Mutations in a minibinder against an Archaeoglobi hydrogenase maturation protease

The binder covers a surface of the Archaeoglobi hydrogenase maturation protease that combines polar loops and a strand edge with two partly hydrophobic helices. It is a 90-residue minibinder, and its second and third helices face the target. All structures and changes in binding described here come from computation, not experiment.

Target sequence: MPLILFLGNSLYAEDSIALLVGEILKERLEAEGFEVEILERIGYSLIDYIAGRDSVIIVDSMIGEYGEVKLIEDLKSFAAFSPKSPHYAGLPEAIELMKALNLPLPERILVLGIGIRDPYTIGEIPQGLSAMVRDIAEKVYSEIGNCSKLN

Starting binder sequence: PSVFEEVEEALAELKEVLEELSEVVSKSSNPTFKTLNIDPNRELEHQEKEFEIIKKLDSKKHARIAKEQIKTLRRLVKALIEVVKAENAQ

Modelled complex:
């Protein structure tokens, strides 16, 4: 079963969205046999979670529309969507460090991006986004199910 | 010491290892290390900027998280330094 990582930073209003979705989905996903982690300000610590894993699904925020959930299978495409954030060394940078350290890379990494408009404002999640959290969570759950049907 | 003082100490230690990384990479002829997309100055500035926010908010929770992330990065940088030194010796 894939490892599922919900990543975010609760210092920032919108960059907390994947953490909230993770809180909604964690027990449900674990009941289905997934391993789930909800991780604050992960940065390069991501390496400790993904090294030696076969399959990893990362749920993170990205610049986009509220309510949008987008599957990204290619790391180059992820770099184009990942918000530039003062608190995150992007996934490509972590992968490059893993290669330099000769750490075992996952065979498969998928990213589910949750649309946010503003990665930088500190404070409370905007009502326009928070009102959609349950709908976003159901989209994320559905995408995880679709990705995991690769028997 | 307070958790905020512990973060300051962790940042100072990170700065030391990032300076050492820069030195050993500068001596390497290996294109992998020369093109490695880790910018030590950017990462240190990022950690310091977030720590200023954490201090302003007086958030012990985020200070503890920051401390552990800085310590993890320091450990990974130290491991990278040893890899680069080993290649430079060959």
């Amino acid at each position: 079963m894939p490892l599922i990582l919900f990543l975010g930073n609760s210092l920032y209003a919108e960059d907390s969205i994947a953490l909230l979705v993770g809180e909604i989905l964690k027990e449900r996903l674990e009941a289905e046999g997934f391993e789930v982690e909800i991780l604050e300000r992960i940065g390069y610590s991501l390496i400790d979670y993904i090294a030696g894993r076969d399959s990893v699904i990362i749920v993170d925020s990205m610049i986009g529309e509220y309510g949008e959930v987008k599957l990204i299978e290619d790391l180059k495409s992820f770099a184009a969507f990942s918000p530039k954030s003062p608190h995150y060394a992007g996934l490509p940078e972590a992968i490059e460090l893993m290669k330099a350290l000769n750490l075992p890379l996952p065979e498969r990494i998928l990213v589910l991006g949750i649309g946010i408009r503003d990665p930088y404002t500190i404070g409370e999640i905007p009502q326009g986004l928070s009102a959609m959290v349950r709908d976003i969570a159901e989209k994320v759950y559905s995408e995880i199910g679709n990705c995991s049907k690769l028997n | 010491p307070s958790v905020f003082e512990e973060v300051e100490e962790a940042l100072a230690e990170l700065k030391e290892v990032l300076e050492e990384l820069s030195e050993v990479v500068s001596k390497s002829s290996n294109p992998t290390f020369k093109t490695l997309n880790i910018d030590p100055n950017r990462e240190l500035e990022h950690q310091e900027k977030e720590f200023e926010i954490i201090k302003k908010l007086d958030s012990k929770k985020h200070a503890r998280i920051a401390k552990e992330q800085i310590k993890t990065l320091r450990r990974l940088v130290k491991a990278l330094i040893e890899v680069v030194k080993a290649e430079n010796a060959q």

Each variant is compared with the parent sequence, the best design so far, and all mutations are in the binder.

I54V/L73A shortens two hydrophobic side chains, which rest on target L11 in helix 2 and target Y44 in helix 3, respectively. The variant ranks about the same and is not kept. Both smaller residues only graze the target, so neither original contact appears essential.

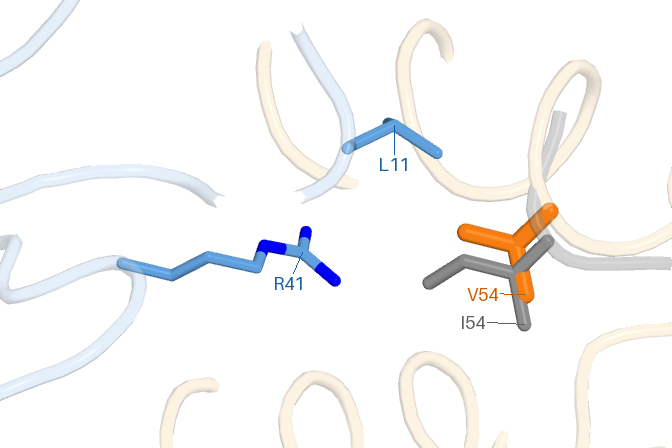
I54V beside target L11 and R41, with the old side chain gray, the new one orange and target residues blue. In every panel, a dashed line is a polar contact in that particular model; the text counts only contacts that most of the models share.

A66I enlarges a helix 3 residue that just reaches target R41. The ranking is unchanged, and alanine stays. Isoleucine lies against the arginine, but this nonpolar contact seems to add little.

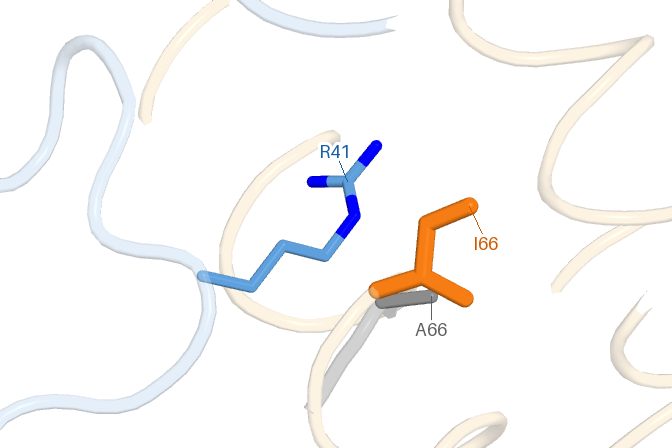
A66I beside target R41.

L36Y/A79F introduces aromatics where L36, in helix 2, meets target E96 and A100, and where A79, in helix 3, brushes target L101. This pair ranks worse and is dropped. F79 settles against L101, while Y36 has no lasting hold on the target. Losing the leucine's fit is a plausible cause, although neither mutation is tested alone.

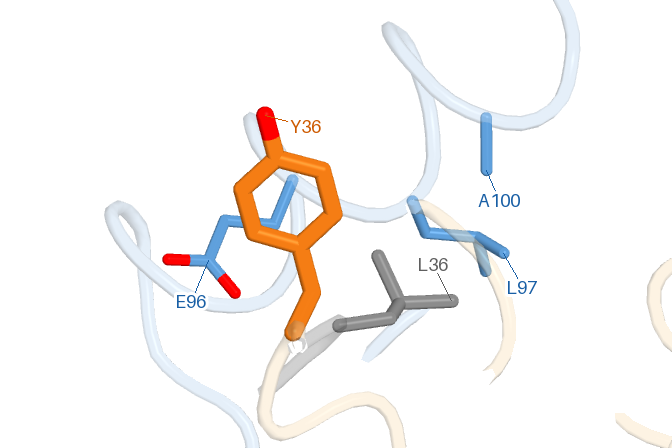
L36Y with target E96, L97 and A100.

S2N/S29T alters two loop serines that make no persistent target contact. It ranks level with the parent sequence, which is retained. The replacements also stay clear of the target, probably explaining the lack of effect.

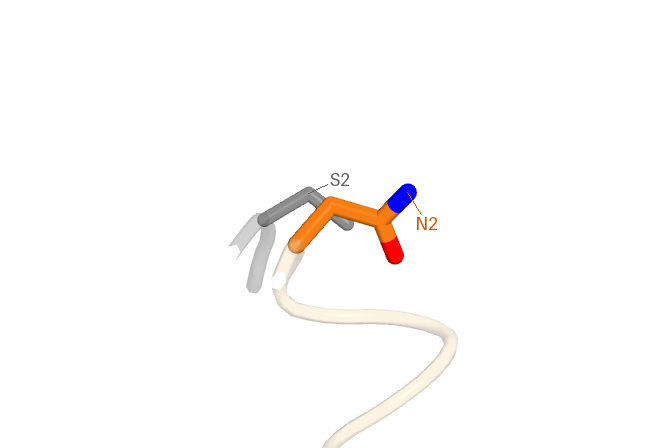
S2N, with no target residue close enough to be drawn.

A66G removes the methyl group that skims target R41. There is no clear change in rank, and the mutation is set aside. Glycine remains marginally in touch with R41, and gains and losses elsewhere may cancel out.

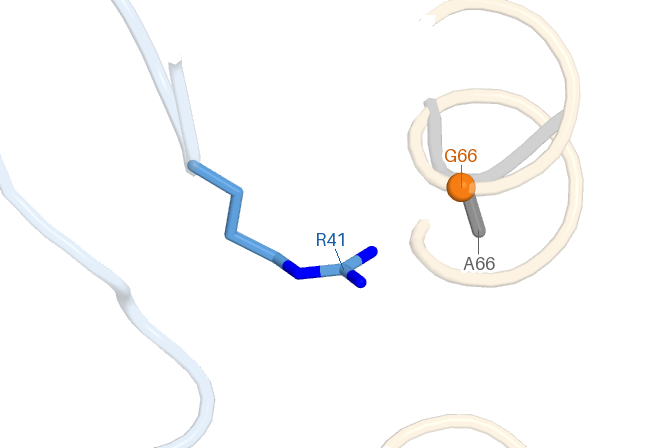
A66G beside target R41.

N37K places a positive charge in helix 2, where asparagine lightly touches target Y44 and E93. The variant ranks no better or worse and is not adopted. K37 forms a backbone hydrogen bond with target E96 but no salt bridge, so its charge apparently goes unused.

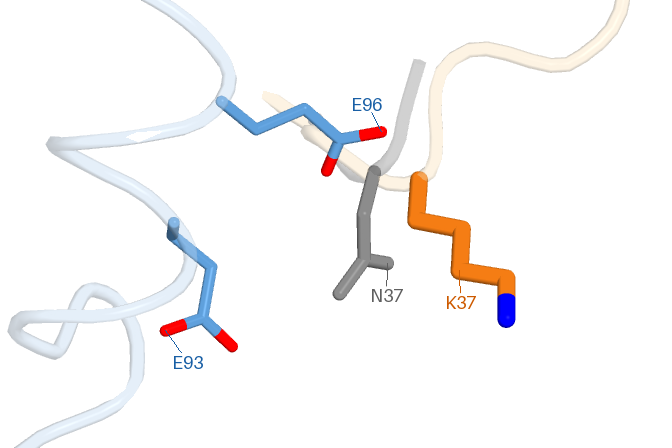
N37K with target E93 and E96.

E50L/A66W changes both helices. E50, in helix 2, hydrogen-bonds to target N9 and Y12, forms a salt bridge with R41 and lies against H87, while A66 sits at the edge of R41. The combination ranks far worse and is discarded. L50 touches target Y88 instead, W66 finds no stable partner, and binder I65 and Q69 lose their packing against R41. Lost polar bonds and added bulk may both disturb this region.

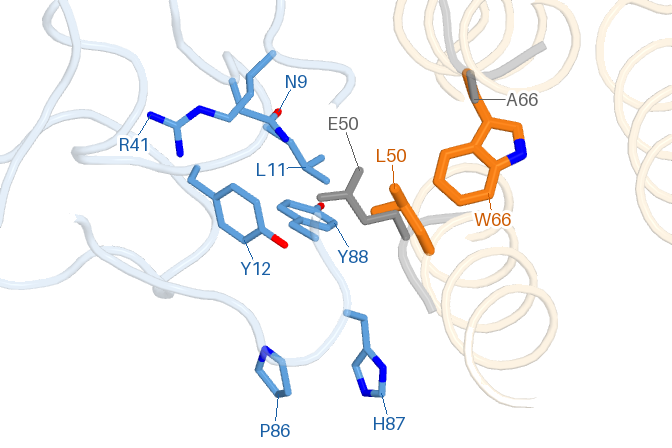
E50L/A66W with target N9, L11, Y12, R41 and P86 to Y88.

V83W enlarges a helix 3 valine on the fringe of target A100 and L101. It ranks worse, so valine remains. Tryptophan contacts A100 while binder L36 loses that contact, suggesting that the ring displaces an existing interaction.

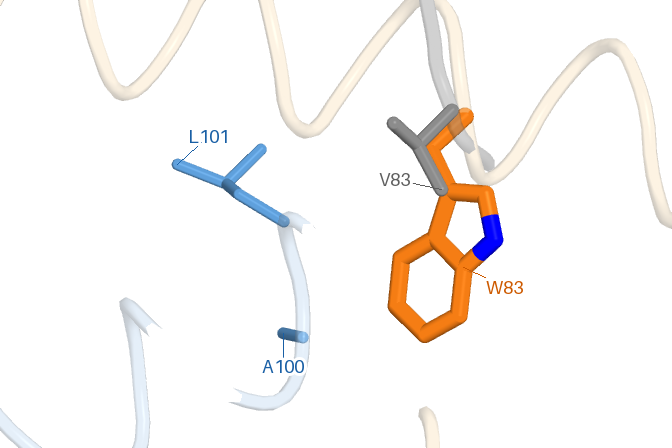
V83W with target A100 and L101.

E50L alone removes the carboxylate that links target N9, Y12 and R41. This variant ranks worse and is rejected. Leucine leans on R41 but cannot form a salt bridge or side-chain hydrogen bonds, the likely reason for the decline. Binder H46 also loses contacts with target P86 and H87. The larger drop with E50L/A66W implies an additional cost from tryptophan.

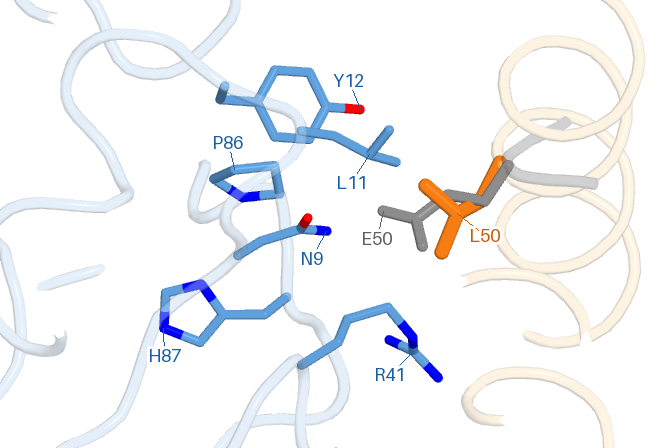
E50L with target N9, L11, Y12, R41, P86 and H87.

E50R/K61P reverses the charge facing target R41 and replaces a helix 3 lysine that pairs with target E40. The result ranks worse, and the parent sequence stands. R50 retains only a contact with target L11, P61 does not engage the target, and binder H46 loses its hydrogen bonds to the backbone of P86 and H87. Repulsion from R41, the lost salt bridges and proline's strain on the helix could all contribute.

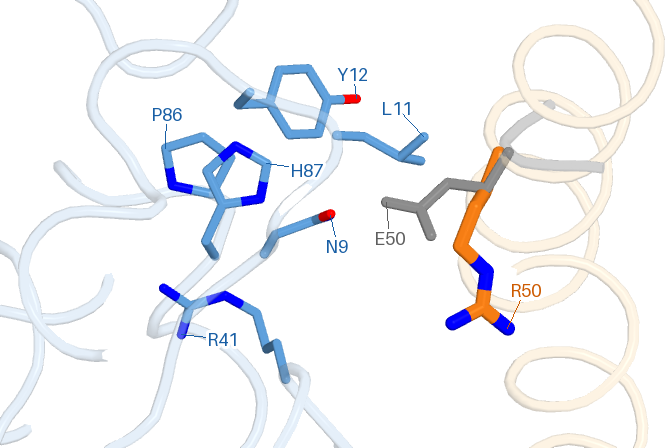
E50R with target N9, L11, Y12, R41, P86 and H87.

A66S adds a hydroxyl to the alanine bordering target R41. The variant ranks better and becomes the parent sequence. Serine hydrogen-bonds to R41, which none of the other residues tried here does, so a small polar group probably suits the site. Elsewhere, binder D39 now lies against the like-charged target E93, and the salt bridge from binder K61 to target E40 is lost.

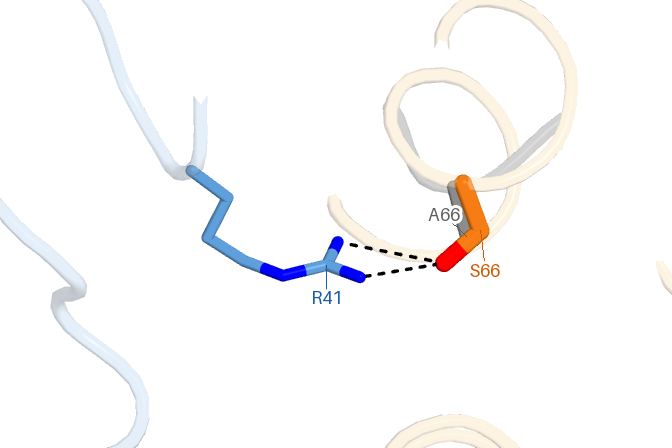
A66S beside target R41.

D39E lengthens the helix 2 aspartate next to target E93. Its rank matches that of the parent sequence, and it is not carried forward. Glutamate touches E93 with the same negative charge, so any repulsion presumably persists.

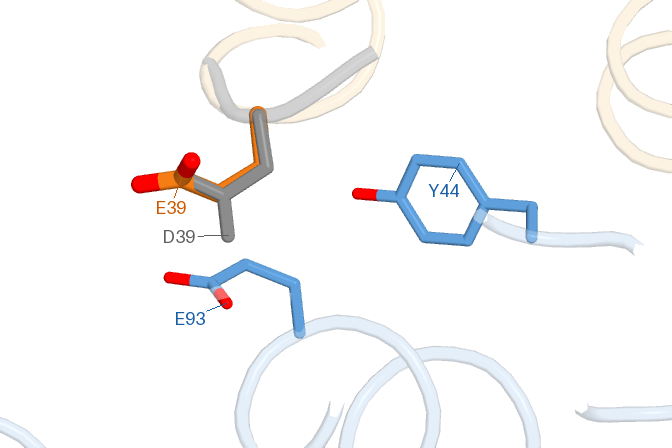
D39E with target Y44 and E93.

D39N/Q69E neutralizes that aspartate and adds a charge in helix 3, where Q69 now contacts target I42 and hydrogen-bonds to its backbone and to S45. The pair ranks better, and both mutations join A66S in the parent sequence. N39 keeps the E93 contact without the like charge and hydrogen-bonds to target E96. E69 bonds to the backbone of target G43, Y44 and S45, and keeps a bond to S45 itself. These residues lie at the start of a helix, where free backbone NH groups generally suit a carboxylate. Either mutation, or both, could account for the gain.

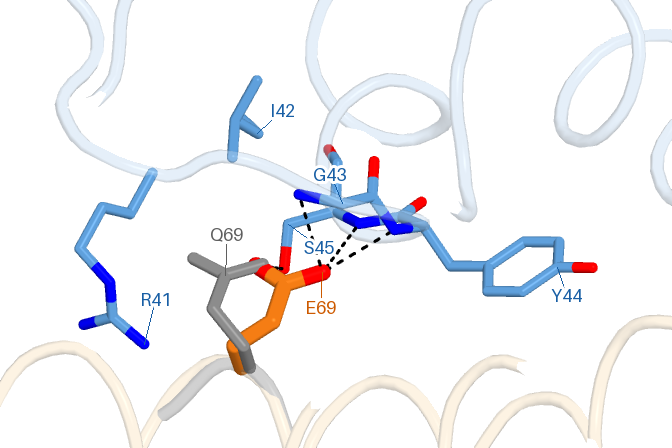
Q69E with target R41, I42, G43, Y44 and S45.

A79T slightly enlarges the alanine that brushes target L101. The ranking holds steady, and the mutation is left out. Threonine makes fuller contact with L101, but extra packing here brings no evident benefit.

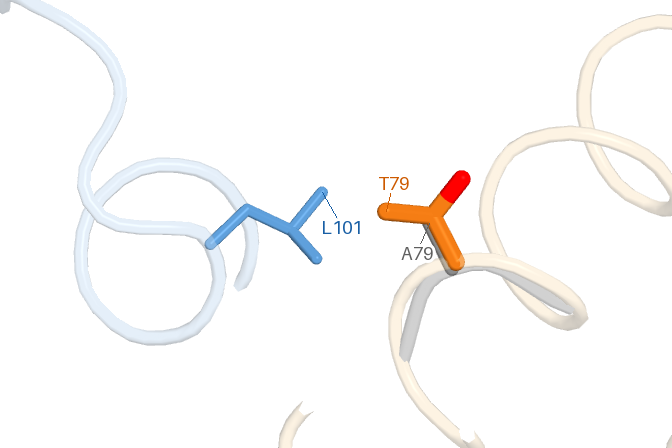
A79T beside target L101.

R42Y/E50Y puts two tyrosines in helix 2. Binder R42 has no sustained target contact, whereas E50 now bonds to target N9, touches L11 and pairs with R41. This variant ranks far worse and is not retained. Y42 stays off the target, and Y50 keeps the N9 bond and lies against L11 and R41 without a salt bridge. Binder N39 also loses its contacts with target E93 and E96. The missing charge at position 50 fits the earlier declines, though R42Y may share responsibility.

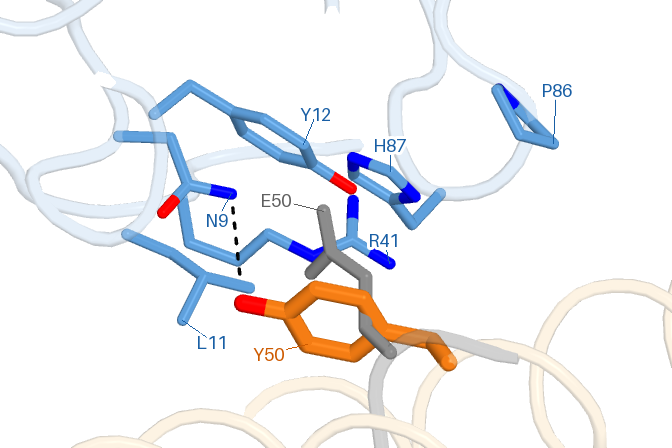
E50Y with target N9, L11, Y12, R41, P86 and H87.

The best design overall is D39N/A66S/Q69E. It ranks far better than the starting design, and its interface is predicted with confidence.

Final binder sequence: PSVFEEVEEALAELKEVLEELSEVVSKSSNPTFKTLNINPNRELEHQEKEFEIIKKLDSKKHARISKEEIKTLRRLVKALIEVVKAENAQ

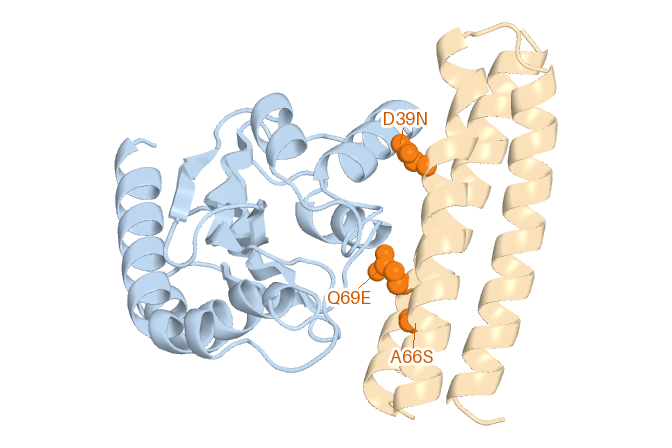
The final complex, with the target pale blue, the binder pale orange and side chains that differ from the start as orange spheres.

The predictions favor a binder that meets the target's polar groups with matching partners. Target R41 is best served by glutamate at binder position 50 and a small hydrogen-bonding residue at 66. Glutamate at 69, facing the backbone of target G43 to S45, and neutral asparagine at 39, beside target E93 and E96, are favored as a pair. Binder H46, H62 and R75 supply further modelled polar contacts with target P86, S10 and D48, respectively, although these positions are not varied.

Around this network, binder leucines 36, 76 and 80 cover target A100, Y44, L97 and L101, while positions 54 and 73 tolerate smaller side chains. The predictions argue against removing the charge at 50 and against tryptophan at 83 or, probably, 66. Every variant that introduces an aromatic residue ranks worse, though most carry a second mutation, and extra contact from isoleucine at 66 or threonine at 79 gives no predicted gain in binding.